Designing a minibinder for an archaeal PRC-barrel protein

Our target was a PRC-barrel domain-containing protein from Archaea: MVLLSDMYGKQIISNEGKRIGTVEDLIIDFEEGKIASMLTVKIDSLIRSDHTAQLLKKNSVSYDRVKNVSETVIVGASEAKR

We started from this 69-residue minibinder: SNEMNKFVKQAYEELKKEFPNLKIRYIILVKGKGFSLEEEAKKGSSKKEVEEFAKKLSERIDELQKEAQ

Predicted structure:
């Protein structure tokens, strides 16, 4: 079983084998008590920006996409939305 | 994915009782410490309290996962 602490630094790979990014930080939804998303950049690099909220959305992967966690994090296809 | 969030939820419910005044929507678990972007200071929550919660949450999740091994 992969521990939460072991998530940091894992590669995020799509089902098709495409490298999405690296798990740098984790975002927890405090109202639902679950992992909401994985950040592919460190939060410290974002908080110096005037556009932190936009960059968080751009550089995060929803945890709902996770299919498997082992040496890598395998995620399903991205939602195709407007 | 569901399996991890079961442990996250359990640890969260336990620790939430120790931090009844913590008023944030999202917390960012930075390896070894926590972080929040929300305006918690205005409600009595402090950056130190958020970091303490995040650290304990991370540790408790790992503990619960190890116990389930």
């Amino acid at each position: 079983m992969v521990l939460l602490s072991d998530m940091y630094g894992k590669q995020i790979i799509s089902n098709e084998g495409k490298r999405i990014g690296t798990v740098e930080d984790l975002i927890i939804d405090f109202e639902e008590g679950k992992i909401a998303s994985m950040l592919t950049v460190k939060i410290d690099s974002l908080i110096r920006s005037d556009h932190t909220a936009q960059l968080l959305k751009k550089n995060s992967v929803s945890y709902d996409r996770v299919k498997n966690v082992s040496e890598t994090v395998i995620v399903g296809a991205s939602e195709a939305k407007r | 994915s569901n399996e991890m969030n079961k442990f996250v939820k359990q640890a969260y419910e336990e620790l939430k009782k120790e931090f009844p005044n913590l008023k944030i929507r999202y917390i960012i678990l930075v390896k070894g410490k926590g972080f929040s972007l929300e305006e918690e200071a205005k409600k009595g929550s402090s950056k130190k309290e958020v970091e303490e919660f995040a650290k304990k949450l991370s540790e408790r999740i790992d503990e619960l996962q190890k116990e389930a091994q």

Every structure and every verdict on binding here was predicted from a modeled interface, not measured.

The first variant, with R25W, I27V and I61R, was a weaker predicted binder than our baseline, the starting design. Tryptophan kept the backbone hydrogen bond to target F30 but lost arginine's salt bridges to target D29 and E31. V27 added packing on target F30 and R61 bonded to the backbone of target V2, but these gains apparently could not make up for the lost charge pairing.

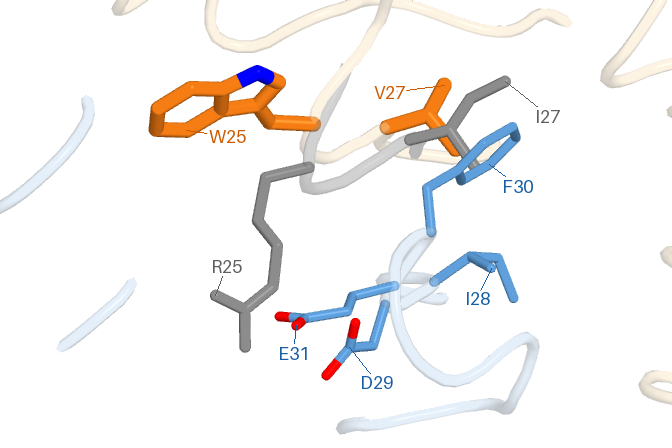
I27V and R25W beside target I28, D29, F30 and E31, with old side chains gray, new ones orange and target residues blue. Throughout, dashed lines are the polar contacts of just the one model drawn; only those that persist from model to model count as bonds in the text.

The predicted affinity with V8W, L29Y and A68D trailed the baseline's by a wide margin. No reliable complex emerged. Binder V8 had rested against target K34 and I35, and L29 against target I28, so the aromatic rings may have been too bulky. A68 had only grazed the target.

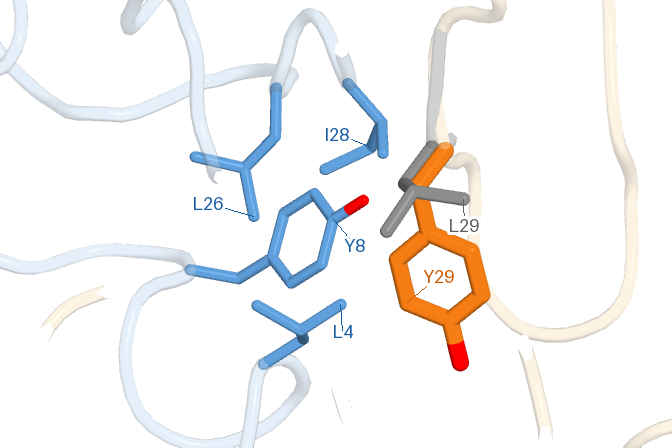
L29Y with target L4, Y8, L26 and I28.

N5Q with V30L was likely an improvement, and became the baseline. The longer glutamine kept the hydrogen bond to the backbone of target I35 and extended its packing from target K34 to I35 and Y63. Binder position 30, previously in marginal contact, now bonded to target D25 through its backbone. Either mutation could have supplied the gain.

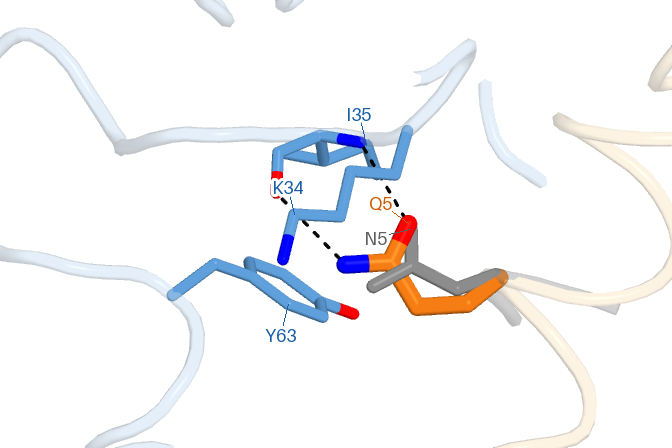
N5Q beside target K34, I35 and Y63.

M4R, Y12F and K16R, placed in this new baseline, shifted predicted binding unfavorably. R4 made hydrogen bonds to target V2 and Y63 but left target L4, perhaps a poor trade on a hydrophobic patch. F12 lacked the hydroxyl that had bonded to the backbone of target F30, and R16 drew away from that same residue.

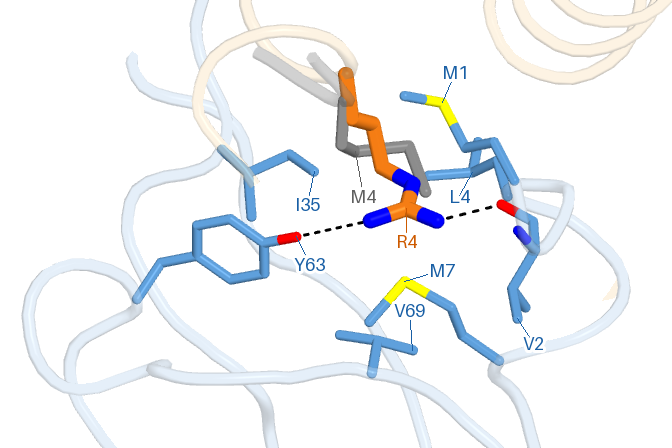
M4R among target M1, V2, L4, M7, I35 and Y63.

Next came M4Y, I24W and Q65W, and the prediction was sharply reduced binding. Y4 found new contacts but left target M7, while W24 hardly reached target F30. W65 still lay against the target's N-terminus, but without glutamine's hydrogen bonds to the backbone of V2 and L4 there. Bulk seemed a poor substitute for fit.

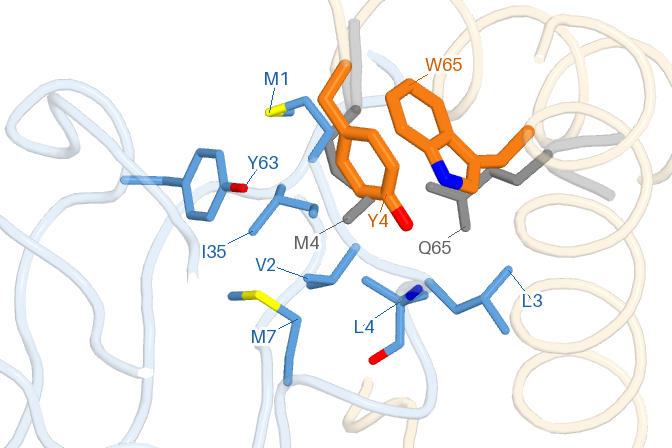
M4Y and Q65W near target M1, V2, L3, L4 and M7.

When Y26K and I61V were modeled, the complex was essentially unaffected, and the baseline stayed. Lysine gave up tyrosine's packing on target I27 and D29, and the backbone bonds to target F30 and I28 each moved one residue along the binder's strand. The smaller V61 still reached target L4.

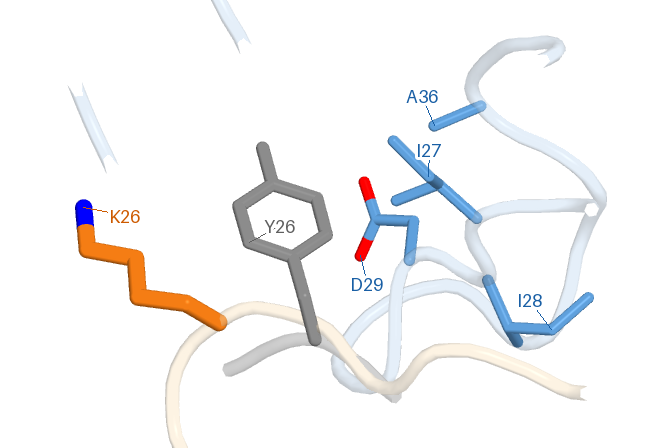
Y26K with target I27, I28, D29 and A36.

The variant with Q5N, Y12F and I24P was predicted to bind comparably to the baseline, and was not kept. Asparagine made the same contacts as glutamine here, so the amide probably mattered more than its reach. F12 and P24 both stayed on target F30, and the tyrosine's hydrogen bond looked dispensable.

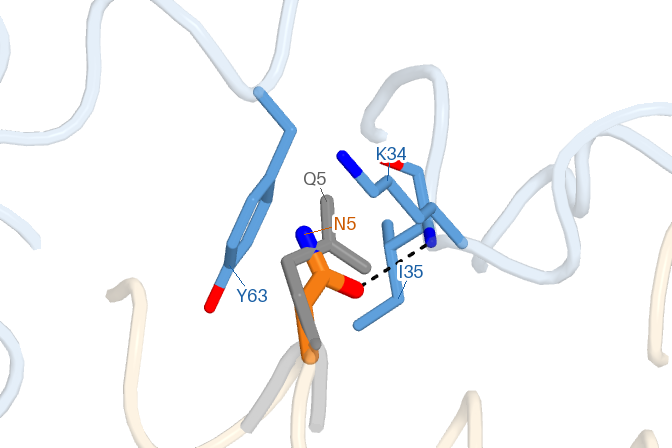
Q5N beside target K34, I35 and Y63.

With V8Y and K16R, computed affinity fell far below the baseline's. The tyrosine added contact with target I28, but binder L57 lost its own contact there, and binder K9 no longer packed against target G33. The ring may have crowded out its neighbors. R16 again only brushed target F30.

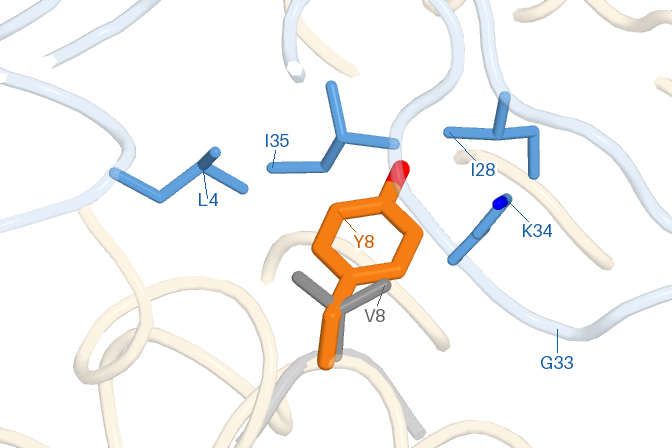
V8Y among target L4, I28, G33, K34 and I35.

V8I with Q65E was likely a major setback. Isoleucine exchanged target K34 for L4. Glutamate kept the bond to the backbone of target L4 but lost the one to V2, which made chemical sense: an amide can both donate and accept hydrogen bonds, whereas a carboxylate can only accept.

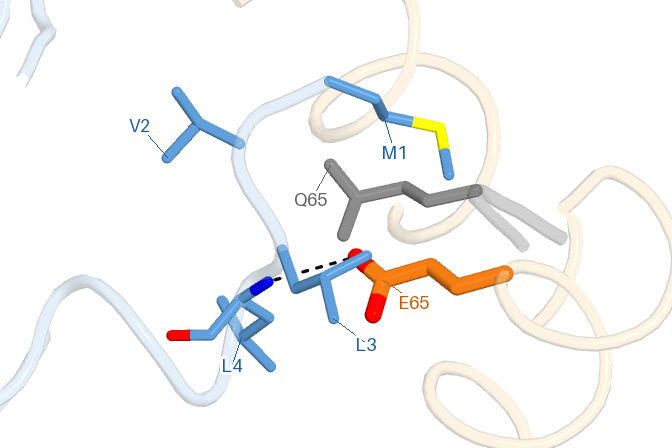
Q65E with target M1, V2, L3 and L4.

L37N and E39F left predicted binding about where it was, and were not carried forward. Neither position had held a steady contact in the baseline. N37 now skimmed target T52 and F39 rested on target A53, apparently too peripheral to matter.

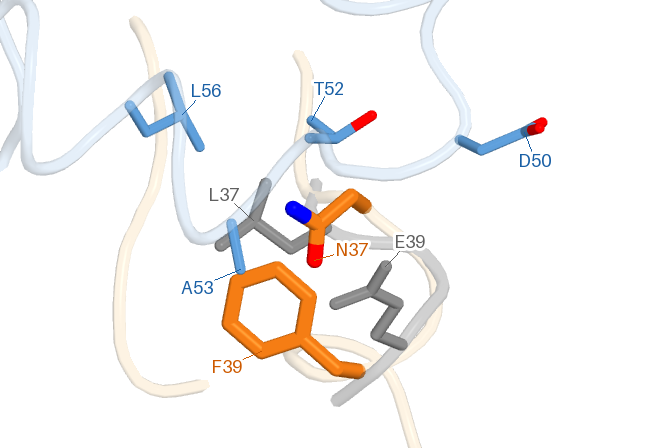
L37N and E39F near target D50, T52, A53 and L56.

For L29R, L30Y and D62N, the predicted call was reduced binding. The hydrogen bonds at all three positions survived, and Y30 gained packing on target D25 and I43. However, R29 lost leucine's hydrophobic contact with target I28, and N62 no longer packed against target S5. A neutral amide may also suit the start of that target helix less well than a negative charge.

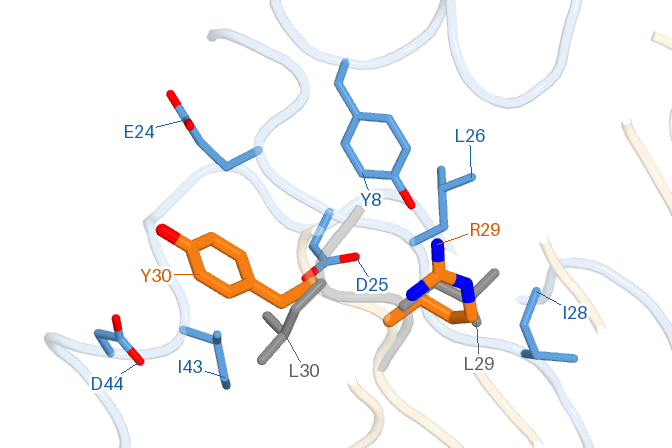
L29R and L30Y with target Y8, D25, L26, I28 and I43.

When Q5I, R25K and K66A were modeled, the complex was severely destabilized, leaving no trustworthy structure to inspect. The mutations removed the amide that bonded to target I35, altered the charged partner of target D29 and E31, and cut short a side chain lying on target L3. Their effects could not be separated.

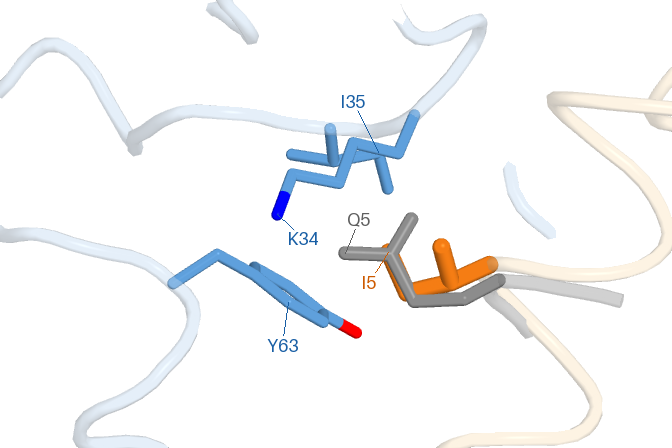
Q5I, laid onto the earlier design's pose, beside target K34, I35 and Y63.

The variant with M4F and Q5F was a far weaker predicted binder than the baseline. It too could not be placed with confidence. Adjacent rigid rings may have fitted poorly where a flexible methionine had met target L4 and M7 and a glutamine had bonded to target I35.

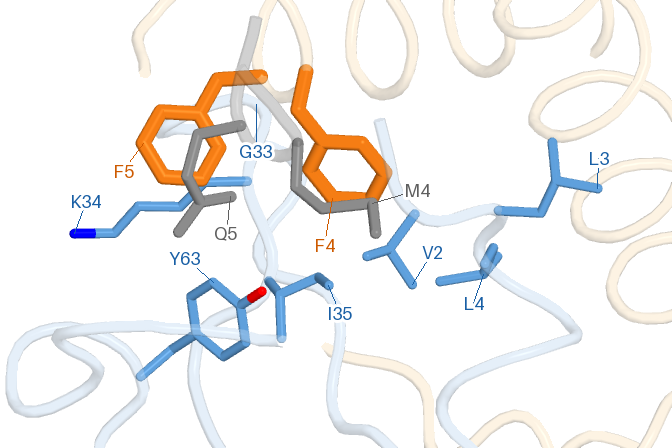
M4F and Q5F near target L4, K34, I35 and Y63.

The expected affinity with V8I and I27L lagged far behind the baseline's. L27 preserved the backbone bond to target I28 and the packing on target F30. I8 again lost target K34, while nearby binder Q5 stopped packing on target I35 and Y63. Even one extra carbon at position 8 may have disturbed the helix's seating.

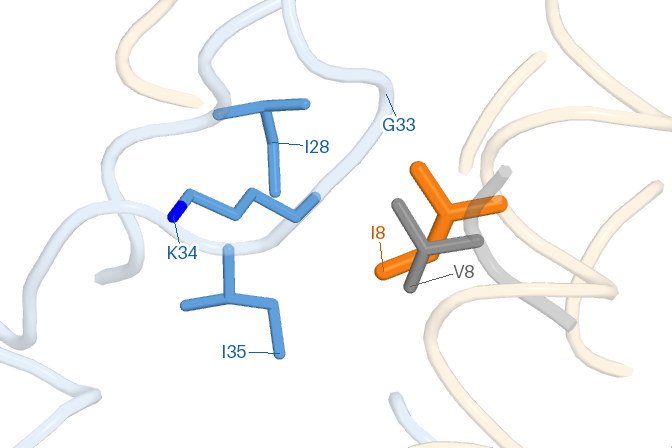
V8I with target I28, G33, K34 and I35.

Y12F, E13K and I27L together were likely an improvement, and became the baseline. F12 gave up the hydroxyl's bond but added target I28 to its contacts with F30 and G33, plausibly a better match for that hydrophobic surface. L27 kept isoleucine's contacts, and K13 had no lasting ones. No single mutation could claim the gain, though leucine's presence here pointed to V8I as the previous variant's problem.

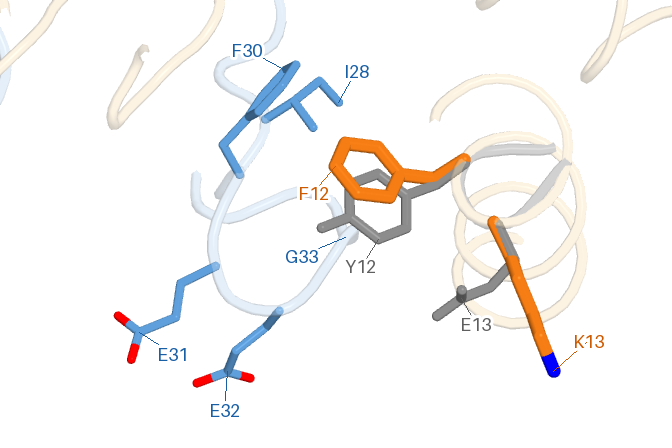
Y12F and E13K near target I28, F30, E31, E32 and G33.

M4F, F12V and K31M, introduced into that baseline, shifted predicted binding unfavorably. F4 spread onto target V2, L3, I35 and V69 but left Y63. The smaller V12 no longer reached target I28, and neutral M31 could not keep lysine's salt bridge with target D44. Those losses may have outweighed the broader packing.

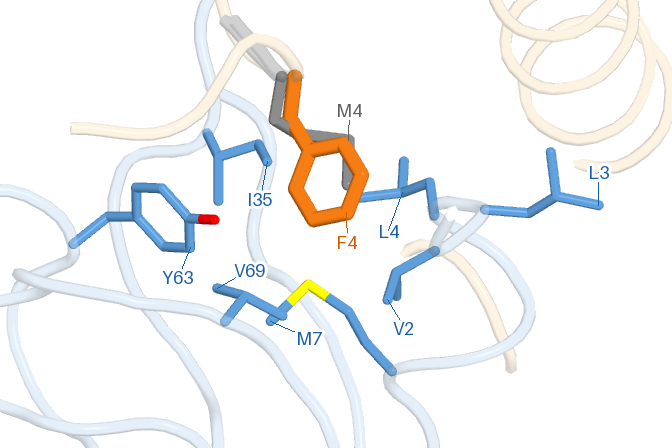
M4F among target V2, L3, L4, M7, I35, Y63 and V69.

With I24M and Y26K, the prediction was weaker binding. M24 still lay on target F30, but K26 lost contact with target D29, and binder R25 lost its salt bridge to that residue too. Since Y26K had been tolerated earlier, the cost probably depended on the surrounding sequence or came from I24M.

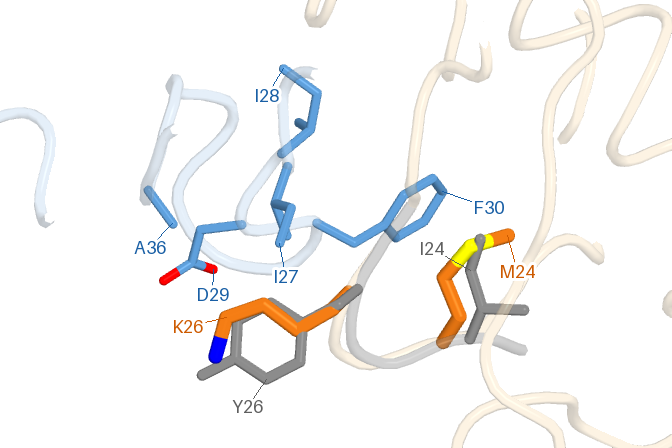
Y26K and I24M with target I27, I28, D29, F30 and A36.

The best design overall carried N5Q, Y12F, E13K, I27L and V30L. Its interface was modeled with confidence, and it was predicted to bind far better than the start: SNEMQKFVKQAFKELKKEFPNLKIRYLILLKGKGFSLEEEAKKGSSKKEVEEFAKKLSERIDELQKEAQ

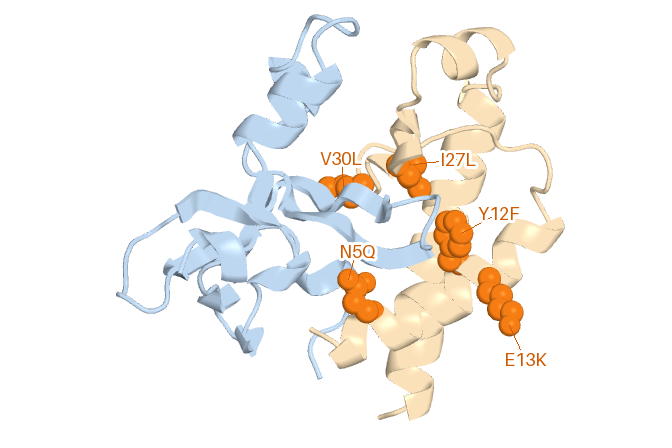
The final complex, with the target pale blue, the binder pale orange and side chains that differ from the start as orange spheres.

So what did this target want? The predictions favored a strand pairing, with binder positions 25, 27 and 29 bonded to the backbone of target F30, I28 and L26. They favored hydrophobic cover for target I28 and F30, supplied by binder F12, I24, L27 and L29, with Y26 lying over target I27 and D29. Positive charges flanked the strand: binder R25 met target D29 and E31, and binder K31 met target D44.

On the binder's helices, the predictions favored a flexible methionine at 4, an amide at 5 and a small valine at 8, with aspartate at 62 and glutamine at 65 bonding to the target's N-terminal backbone. They argued against anything larger at 8, rings or arginine at 4, hydrophobic residues at 5, and giving up the salt bridges or the amide at 65. Because the mutations always came in groups, each of these preferences remained an inference.